# Shaping a minibinder against a Rhizobium thioesterase

The binder covers a patch of helix, strand and loop on a thioesterase from an unclassified Rhizobium. It has 65 residues and starts with its third strand paired, backbone to backbone, with a target strand. The structures and all effects on binding come from a computer model, not from measurement.

Target sequence: MGHMNVQYYVAAFDQAMWHLVHALGYRTEWQKERGEGWADVQHNVSFSKELAVGSLFYVESAVSNIGGKSLTSFHRLYNINGELSASNEIKSVYFDLVERKGLVLPDEIRLNAEKHLEHKKLPGN

Starting binder: MIRVRVRRLENGDFLIELEDEEGELLGVFIFKRPRSNLSEEEVERQLEQVVEELRRRAEEALRAQ

Here is the predicted structure of the unmutated complex.
Amino acid sequence: MGHMNVQYYVAAFDQAMWHLVHALGYRTEWQKERGEGWADVQHNVSFSKELAVGSLFYVESAVSNIGGKSLTSFHRLYNINGELSASNEIKSVYFDLVERKGLVLPDEIRLNAEKHLEHKKLPGN
Amino acid sequence: MIRVRVRRLENGDFLIELEDEEGELLGVFIFKRPRSNLSEEEVERQLEQVVEELRRRAEEALRAQ
């Protein structure tokens, strides 16, 4: 098939989510040092324009909701002409990797996420 | 003025971050380069086009506020 399949989109959204939380202050070292990470509890994916295999594209990421222990993010995948190809709304829980339970969002991450919501992201296409 | 930071990732993709004058995050973008026949020059040309368009949109959005 000459078009990107579902698993390729999923990988791109997963990468985008990790970069979003790092931009909000999360550090990968916290997994080892604190036993703290993220658990995705819901994905809601929609597909629009198809992409040919090997095409360049970009993913826009933003915070859409902030809970006590959770972050909802919205990701839009575009071809290089700015046309929407797919979107994904991800609900993620901040997570104790040792005790296997949700944790309250760290203050730095909550503050940064709130500022992001207040400033509004780029207008949608 | 929008500040744009572009960083090449280990896997060959690019991270694009847009910030306002105070350093507040306006947008996070991953420009993805799947395996392809495109030269590095062509990839960088298309990246530049995307980065410039994203900056233009951000500047326009701030003025509309």

Each design changes binder residues in the best design so far and is compared with it.

## 1. What happens with Val28 to Tyr, Val50 to Tyr and Arg57 to Gln?

Val28 pairs its backbone with target Ser61, helical Val50 rests on target Tyr58 and Ile80, and Arg57 only grazes the target. The design scores far below the start. It has no reliable binding pose, so no single change can be blamed.

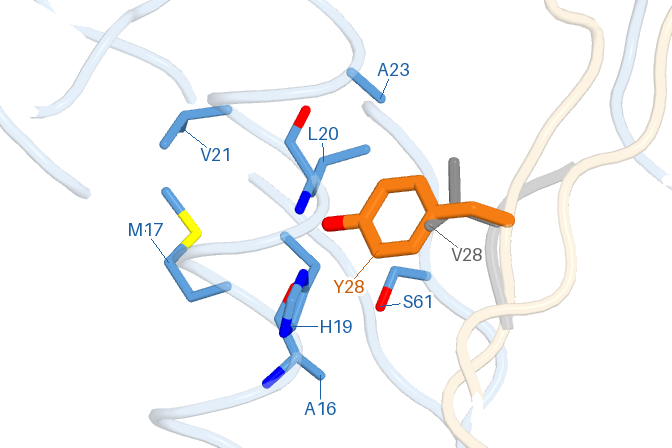
Val28 to Tyr, overlaid on the earlier pose near target His19 and Ser61, with the old side chain gray, the new orange and target residues blue. These views use one predicted model apiece and draw its polar contacts as dashes; the text counts only contacts that most of the models share.

## 2. How do Asp13 to Tyr, Glu24 to Tyr and Gln46 to Tyr fare?

Asp13 hydrogen-bonds to target Gln15, Glu24 lies against target His119, and Gln46 meets target Leu56. Together the changes are expected to reduce affinity sharply. The binder's placement becomes uncertain; three bulky rings may be hard to accommodate.

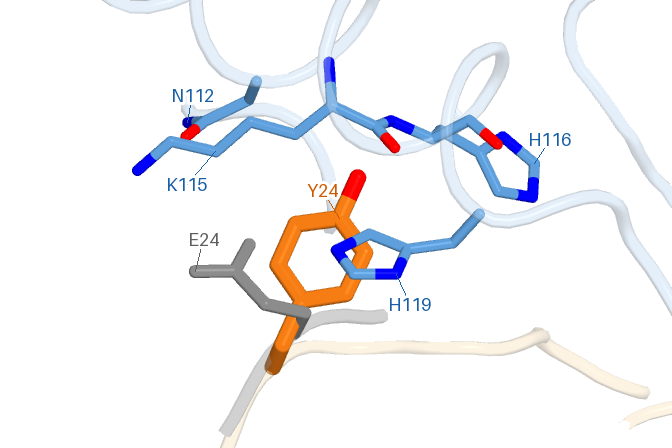
Glu24 to Tyr, overlaid on the earlier pose near target His116 and His119.

## 3. What about Glu17 to Asp, Leu25 to Arg and Phe31 to Leu?

Glu17 and Leu25 brush target Ala23, while Phe31, in the third strand, sits on target Leu56 and Tyr58. This design falls far below the start. With no dependable pose, the cause stays open.

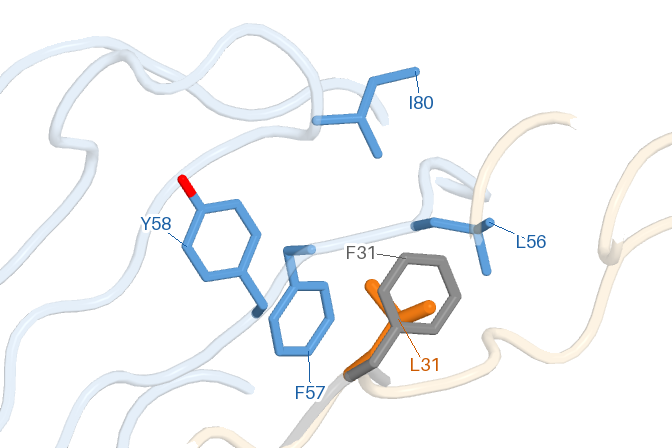
Phe31 to Leu beside target Leu56 and Tyr58.

## 4. What does Asn11 to Asp do?

Asn11, in a loop, just reaches target Gln15. The design scores above the start and becomes the best design so far. Asp11 hydrogen-bonds to that glutamine, probably because a carboxylate is a stronger acceptor than an amide.

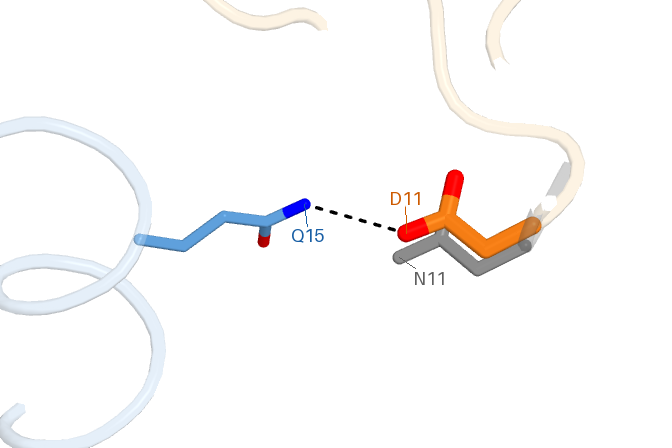
Asn11 to Asp beside target Gln15.

## 5. How do Asp11 to Glu, Glu24 to Asp and Lys32 to Arg compare?

Asp11 and Lys32 both hydrogen-bond to target Gln15, and Glu24 now skims target Lys115 and His116. A large drop in affinity is expected. Arg32 keeps the lysine's contacts and Asp24 gains a salt bridge to target Lys115, but the longer Glu11 loses its hydrogen bond, which may contribute.

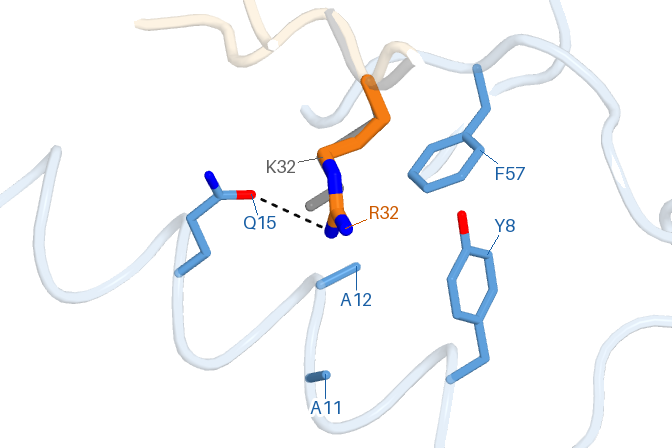
Lys32 to Arg among target Ala12, Gln15 and Phe57.

## 6. What follows from Pro34 to Asp, Val43 to Ile and Arg57 to Pro?

Pro34 nestles against the target loop from Gly54 to Leu56; Val43 and Arg57 make only glancing contact. The result scores far below the best design so far, without a settled pose. Proline may disrupt the binder's helix, and aspartate may suit the loop poorly.

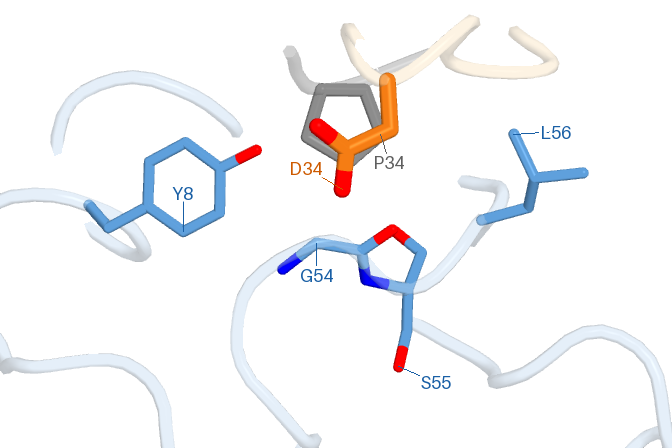
Pro34 to Asp beside target Gly54, Ser55 and Leu56.

## 7. What is the effect of Leu15 to Arg?

Leu15, in the second strand, leans on target His19. This change alone is expected to reduce affinity greatly. No trustworthy pose emerges, suggesting that a long, charged side chain cannot replace nonpolar packing against the histidine ring.

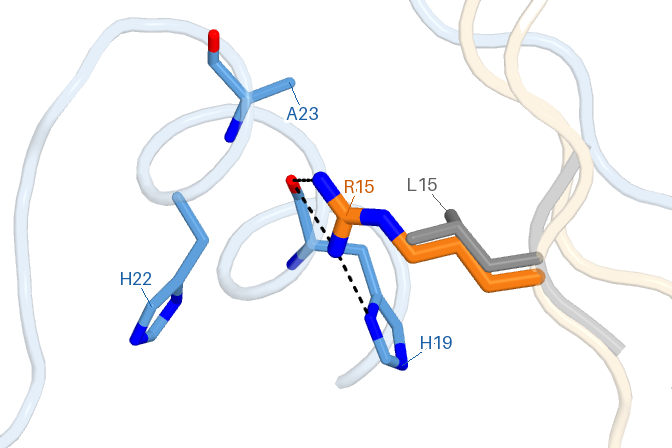
Leu15 to Arg near target His19, His22 and Ala23.

## 8. How does Leu18 to Tyr turn out?

Leu18, also in the second strand, has no lasting target contact in the best design so far. The new design scores much lower. Tyr18 has none either, so the contacts do not explain the drop.

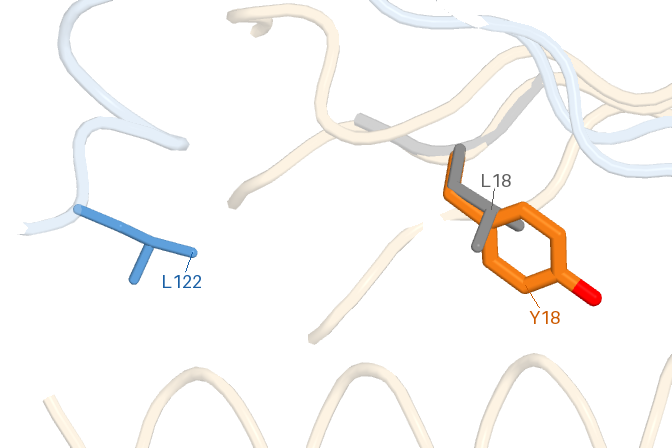
Leu18 to Tyr near target Leu122.

## 9. What comes of Phe29 to Leu?

Phe29, in the third strand, lies over target Tyr58 and Glu60. Predicted affinity falls steeply. Leu29 touches both, and Val28 gains contact with target His19, but binder Leu54 leaves target Tyr58. A broad ring may fill this space better.

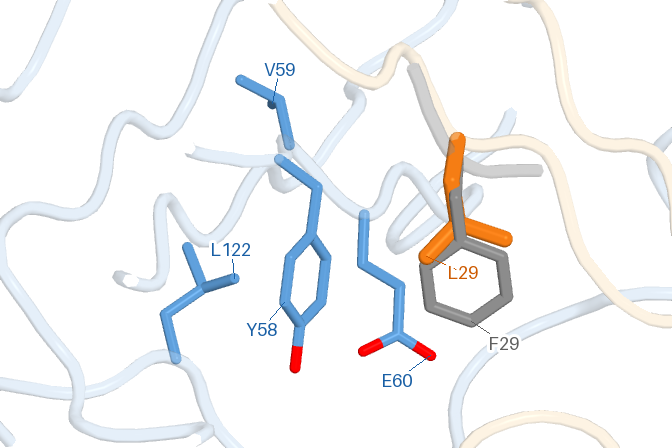
Phe29 to Leu beside target Tyr58 and Glu60.

## 10. Where do Phe29 to Ile, Phe31 to Tyr and Ala61 to Ile lead?

The two phenylalanines share target Tyr58, while helical Ala61 hardly reaches target Pro123. The design scores far below the best design so far and cannot be placed with confidence. Losing the ring at 29 would fit design 9, but the effects cannot be separated.

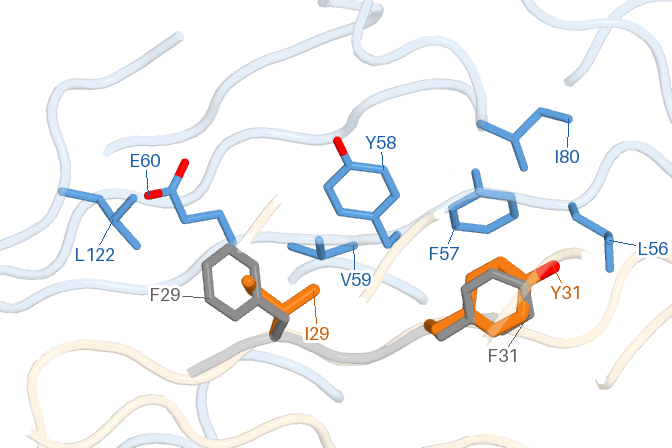
Phe29 to Ile and Phe31 to Tyr, overlaid on the earlier pose near target Leu56, Tyr58 and Glu60.

## 11. What about Leu25 to Ala, Ile30 to Arg and Val50 to Ala?

Leu25 is peripheral, and Val50 meets target Tyr58 and Ile80. Ile30 pairs with target Val59 and points at target Ala16 and His19. The combination is expected to reduce affinity heavily. Its pose is unresolved; arginine may crowd the target helix while alanine at 50 gives up packing.

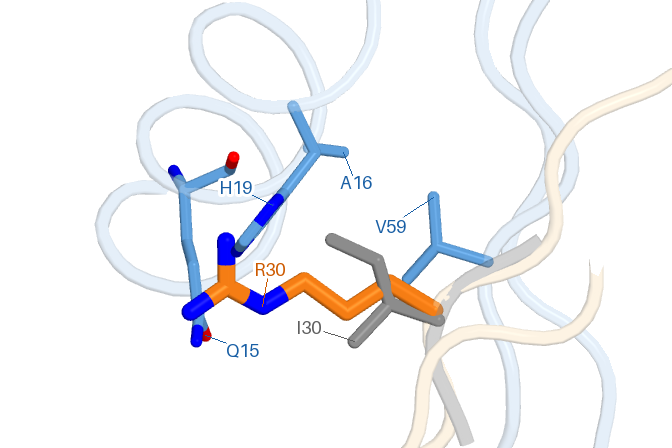
Ile30 to Arg, overlaid on the earlier pose near target Ala16, His19 and Val59.

## 12. How do Leu25 to Ile, Leu26 to His and Arg57 to Ile fare?

Both leucines brush target His116, and Arg57 skims target Tyr58 and the chain's end. The design scores far below the best design so far. No convincing pose forms, which such light contacts do not explain.

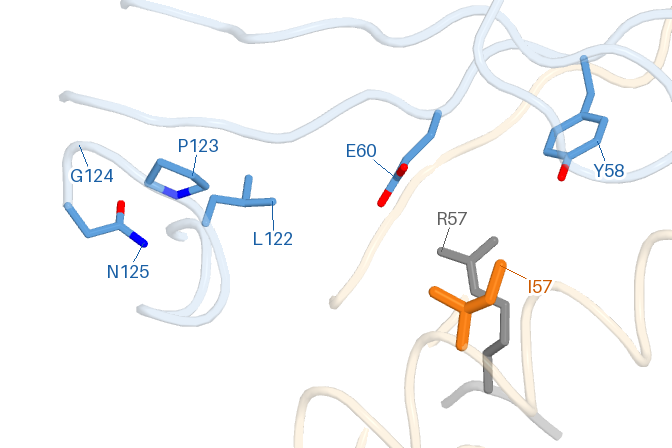
Arg57 to Ile near target Tyr58, Pro123 and Asn125.

## 13. What do Leu15 to Met, Lys32 to Pro and Gln46 to Glu do?

Leu15 rests on target His19 and Gln46 on target Leu56; Lys32 bonds to target Gln15 and the backbone of target Phe57. Expected affinity drops by a wide margin. Glu46 keeps its contact, Met15 only grazes the histidine, and Pro32 loses both hydrogen bonds. Proline has no backbone NH, so it probably frays the strand pairing.

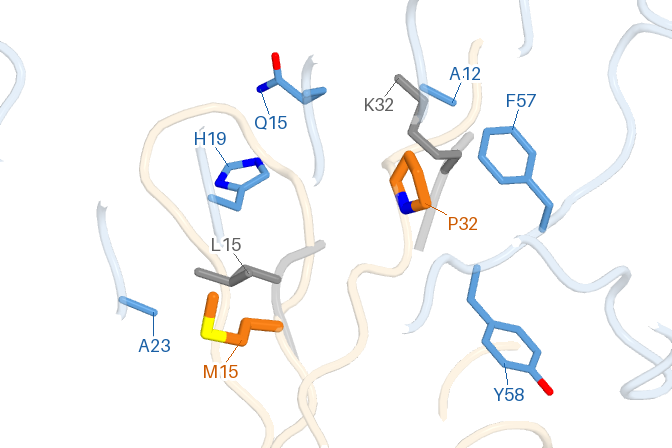
Lys32 to Pro and Leu15 to Met near target Gln15, His19 and Phe57.

## 14. What happens with Phe29 to Tyr, Ile30 to Thr and Phe31 to Val?

These strand neighbors cover target Tyr58 and Glu60, Ala16 and His19, and Leu56 and Tyr58, respectively. The design scores far above the best design so far and replaces it, carrying Asp11 forward.

Tyr29 hydrogen-bonds to target Glu60. Thr30, branched like isoleucine, keeps the pairing and packing while adding a hydrogen bond to target His19. Val31 retains both partners, and binder Arg35 reaches target Tyr8, though some nonpolar contacts vanish elsewhere. Hydroxyls meeting polar partners plausibly help, but the three changes share the credit.

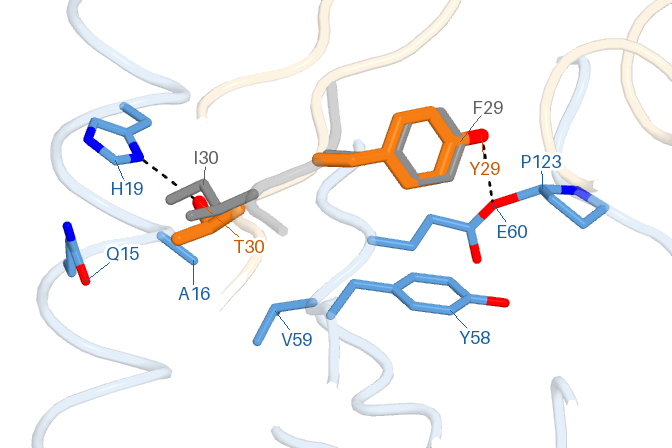
Ile30 to Thr and Phe29 to Tyr near target His19, Val59 and Glu60.

## 15. How do Ile2 to Val, Val31 to Phe and Lys32 to Val compare?

Ile2 has no regular target contact, Val31 sits on target Leu56 and Tyr58, and Lys32 engages target Ala12, Gln15 and Phe57. This design scores below the best design so far. Phe31 adds target Ile80, Val32 keeps only target Phe57, and Arg35 no longer packs on target Tyr8. The larger ring may shift the neighboring loop.

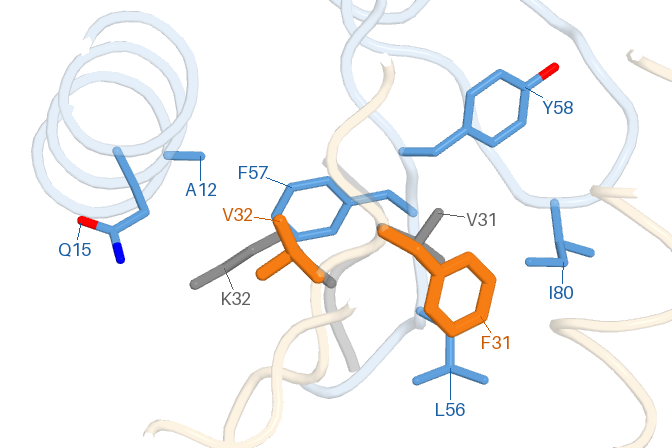
Lys32 to Val and Val31 to Phe near target Gln15, Leu56 and Phe57.

## 16. What does Val50 to Tyr do alone?

Val50 now rests on target Tyr58. The change is expected to reduce affinity substantially. Tyr50 packs more widely and bonds to the backbones of target Leu56 and Ile80, but binder Arg35, Gln49 and Arg57 lose hydrogen bonds to target Tyr8, Ile80 and Gly82. Its bulk may displace the binder's helix, perhaps in design 1 too.

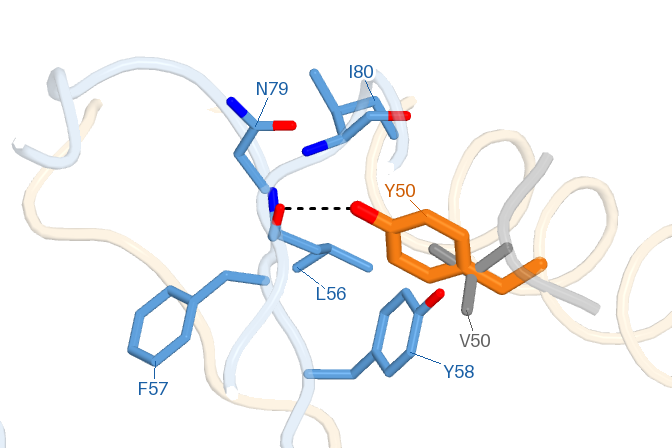
Val50 to Tyr among target Leu56, Tyr58 and Ile80.

## 17. What does Lys32 to Val do alone?

Lys32 touches target Ala12, bonds to target Gln15 and pairs with target Phe57. The design scores about level with the best design so far, which stays. Val32 loses the first two contacts but keeps the pairing, suggesting that the backbone matters most here. Design 15's decline therefore more likely reflects Phe31, although Val2 is not excluded.

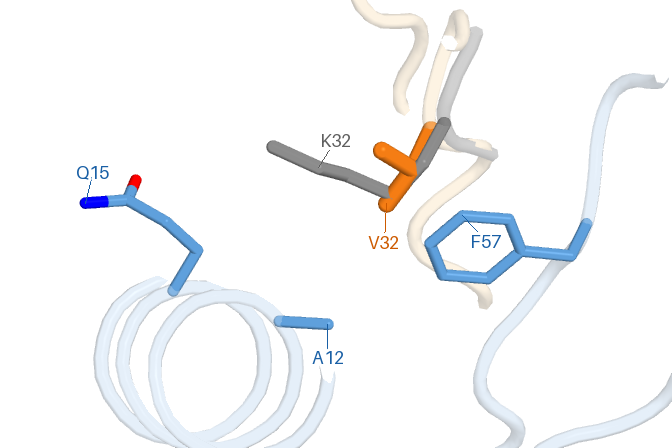
Lys32 to Val near target Ala12, Gln15 and Phe57.

## What this target wants from a binder

Design 14 is the best overall, scoring far above the start with Asp11, Tyr29, Thr30 and Val31.

Its sequence: MIRVRVRRLEDGDFLIELEDEEGELLGVYTVKRPRSNLSEEEVERQLEQVVEELRRRAEEALRAQ

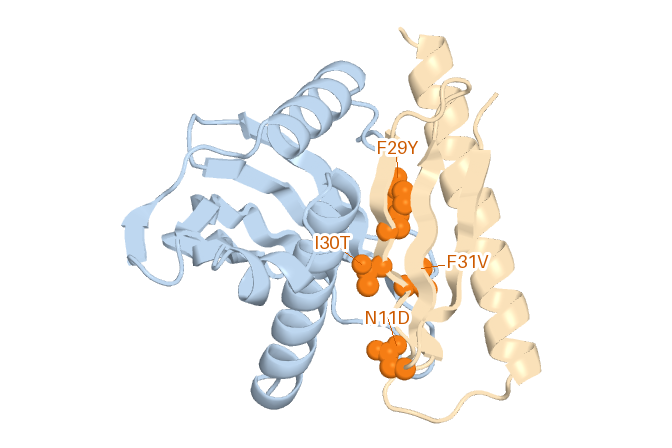
The whole final complex, with the target pale blue, the binder pale orange and side chains that differ from the start as orange spheres.

The predictions favor a strand whose positions 28, 30 and 32 pair with target Ser61, Val59 and Phe57. Along it, they favor a combination: a hydroxyl-bearing ring at 29 for target Glu60, a small branched alcohol at 30 for target His19, and a compact nonpolar residue at 31 over target Leu56 and Tyr58. Position 32 accepts lysine or valine.

Around that strand, they favor leucine at 15 against target His19 and valine at 50 against target Tyr58. Aspartate at 11 scores above asparagine, though its bond to target Gln15 is not among the final design's main contacts. Binder Pro34, Gln46, Gln49 and Arg57 complete the modelled interface along the target's loops.

The predictions disfavor arginine at 15, leucine at 29, tyrosine at 18 or 50 and, less certainly, proline in the pairing strand or phenylalanine at 31 alongside Tyr29 and Thr30.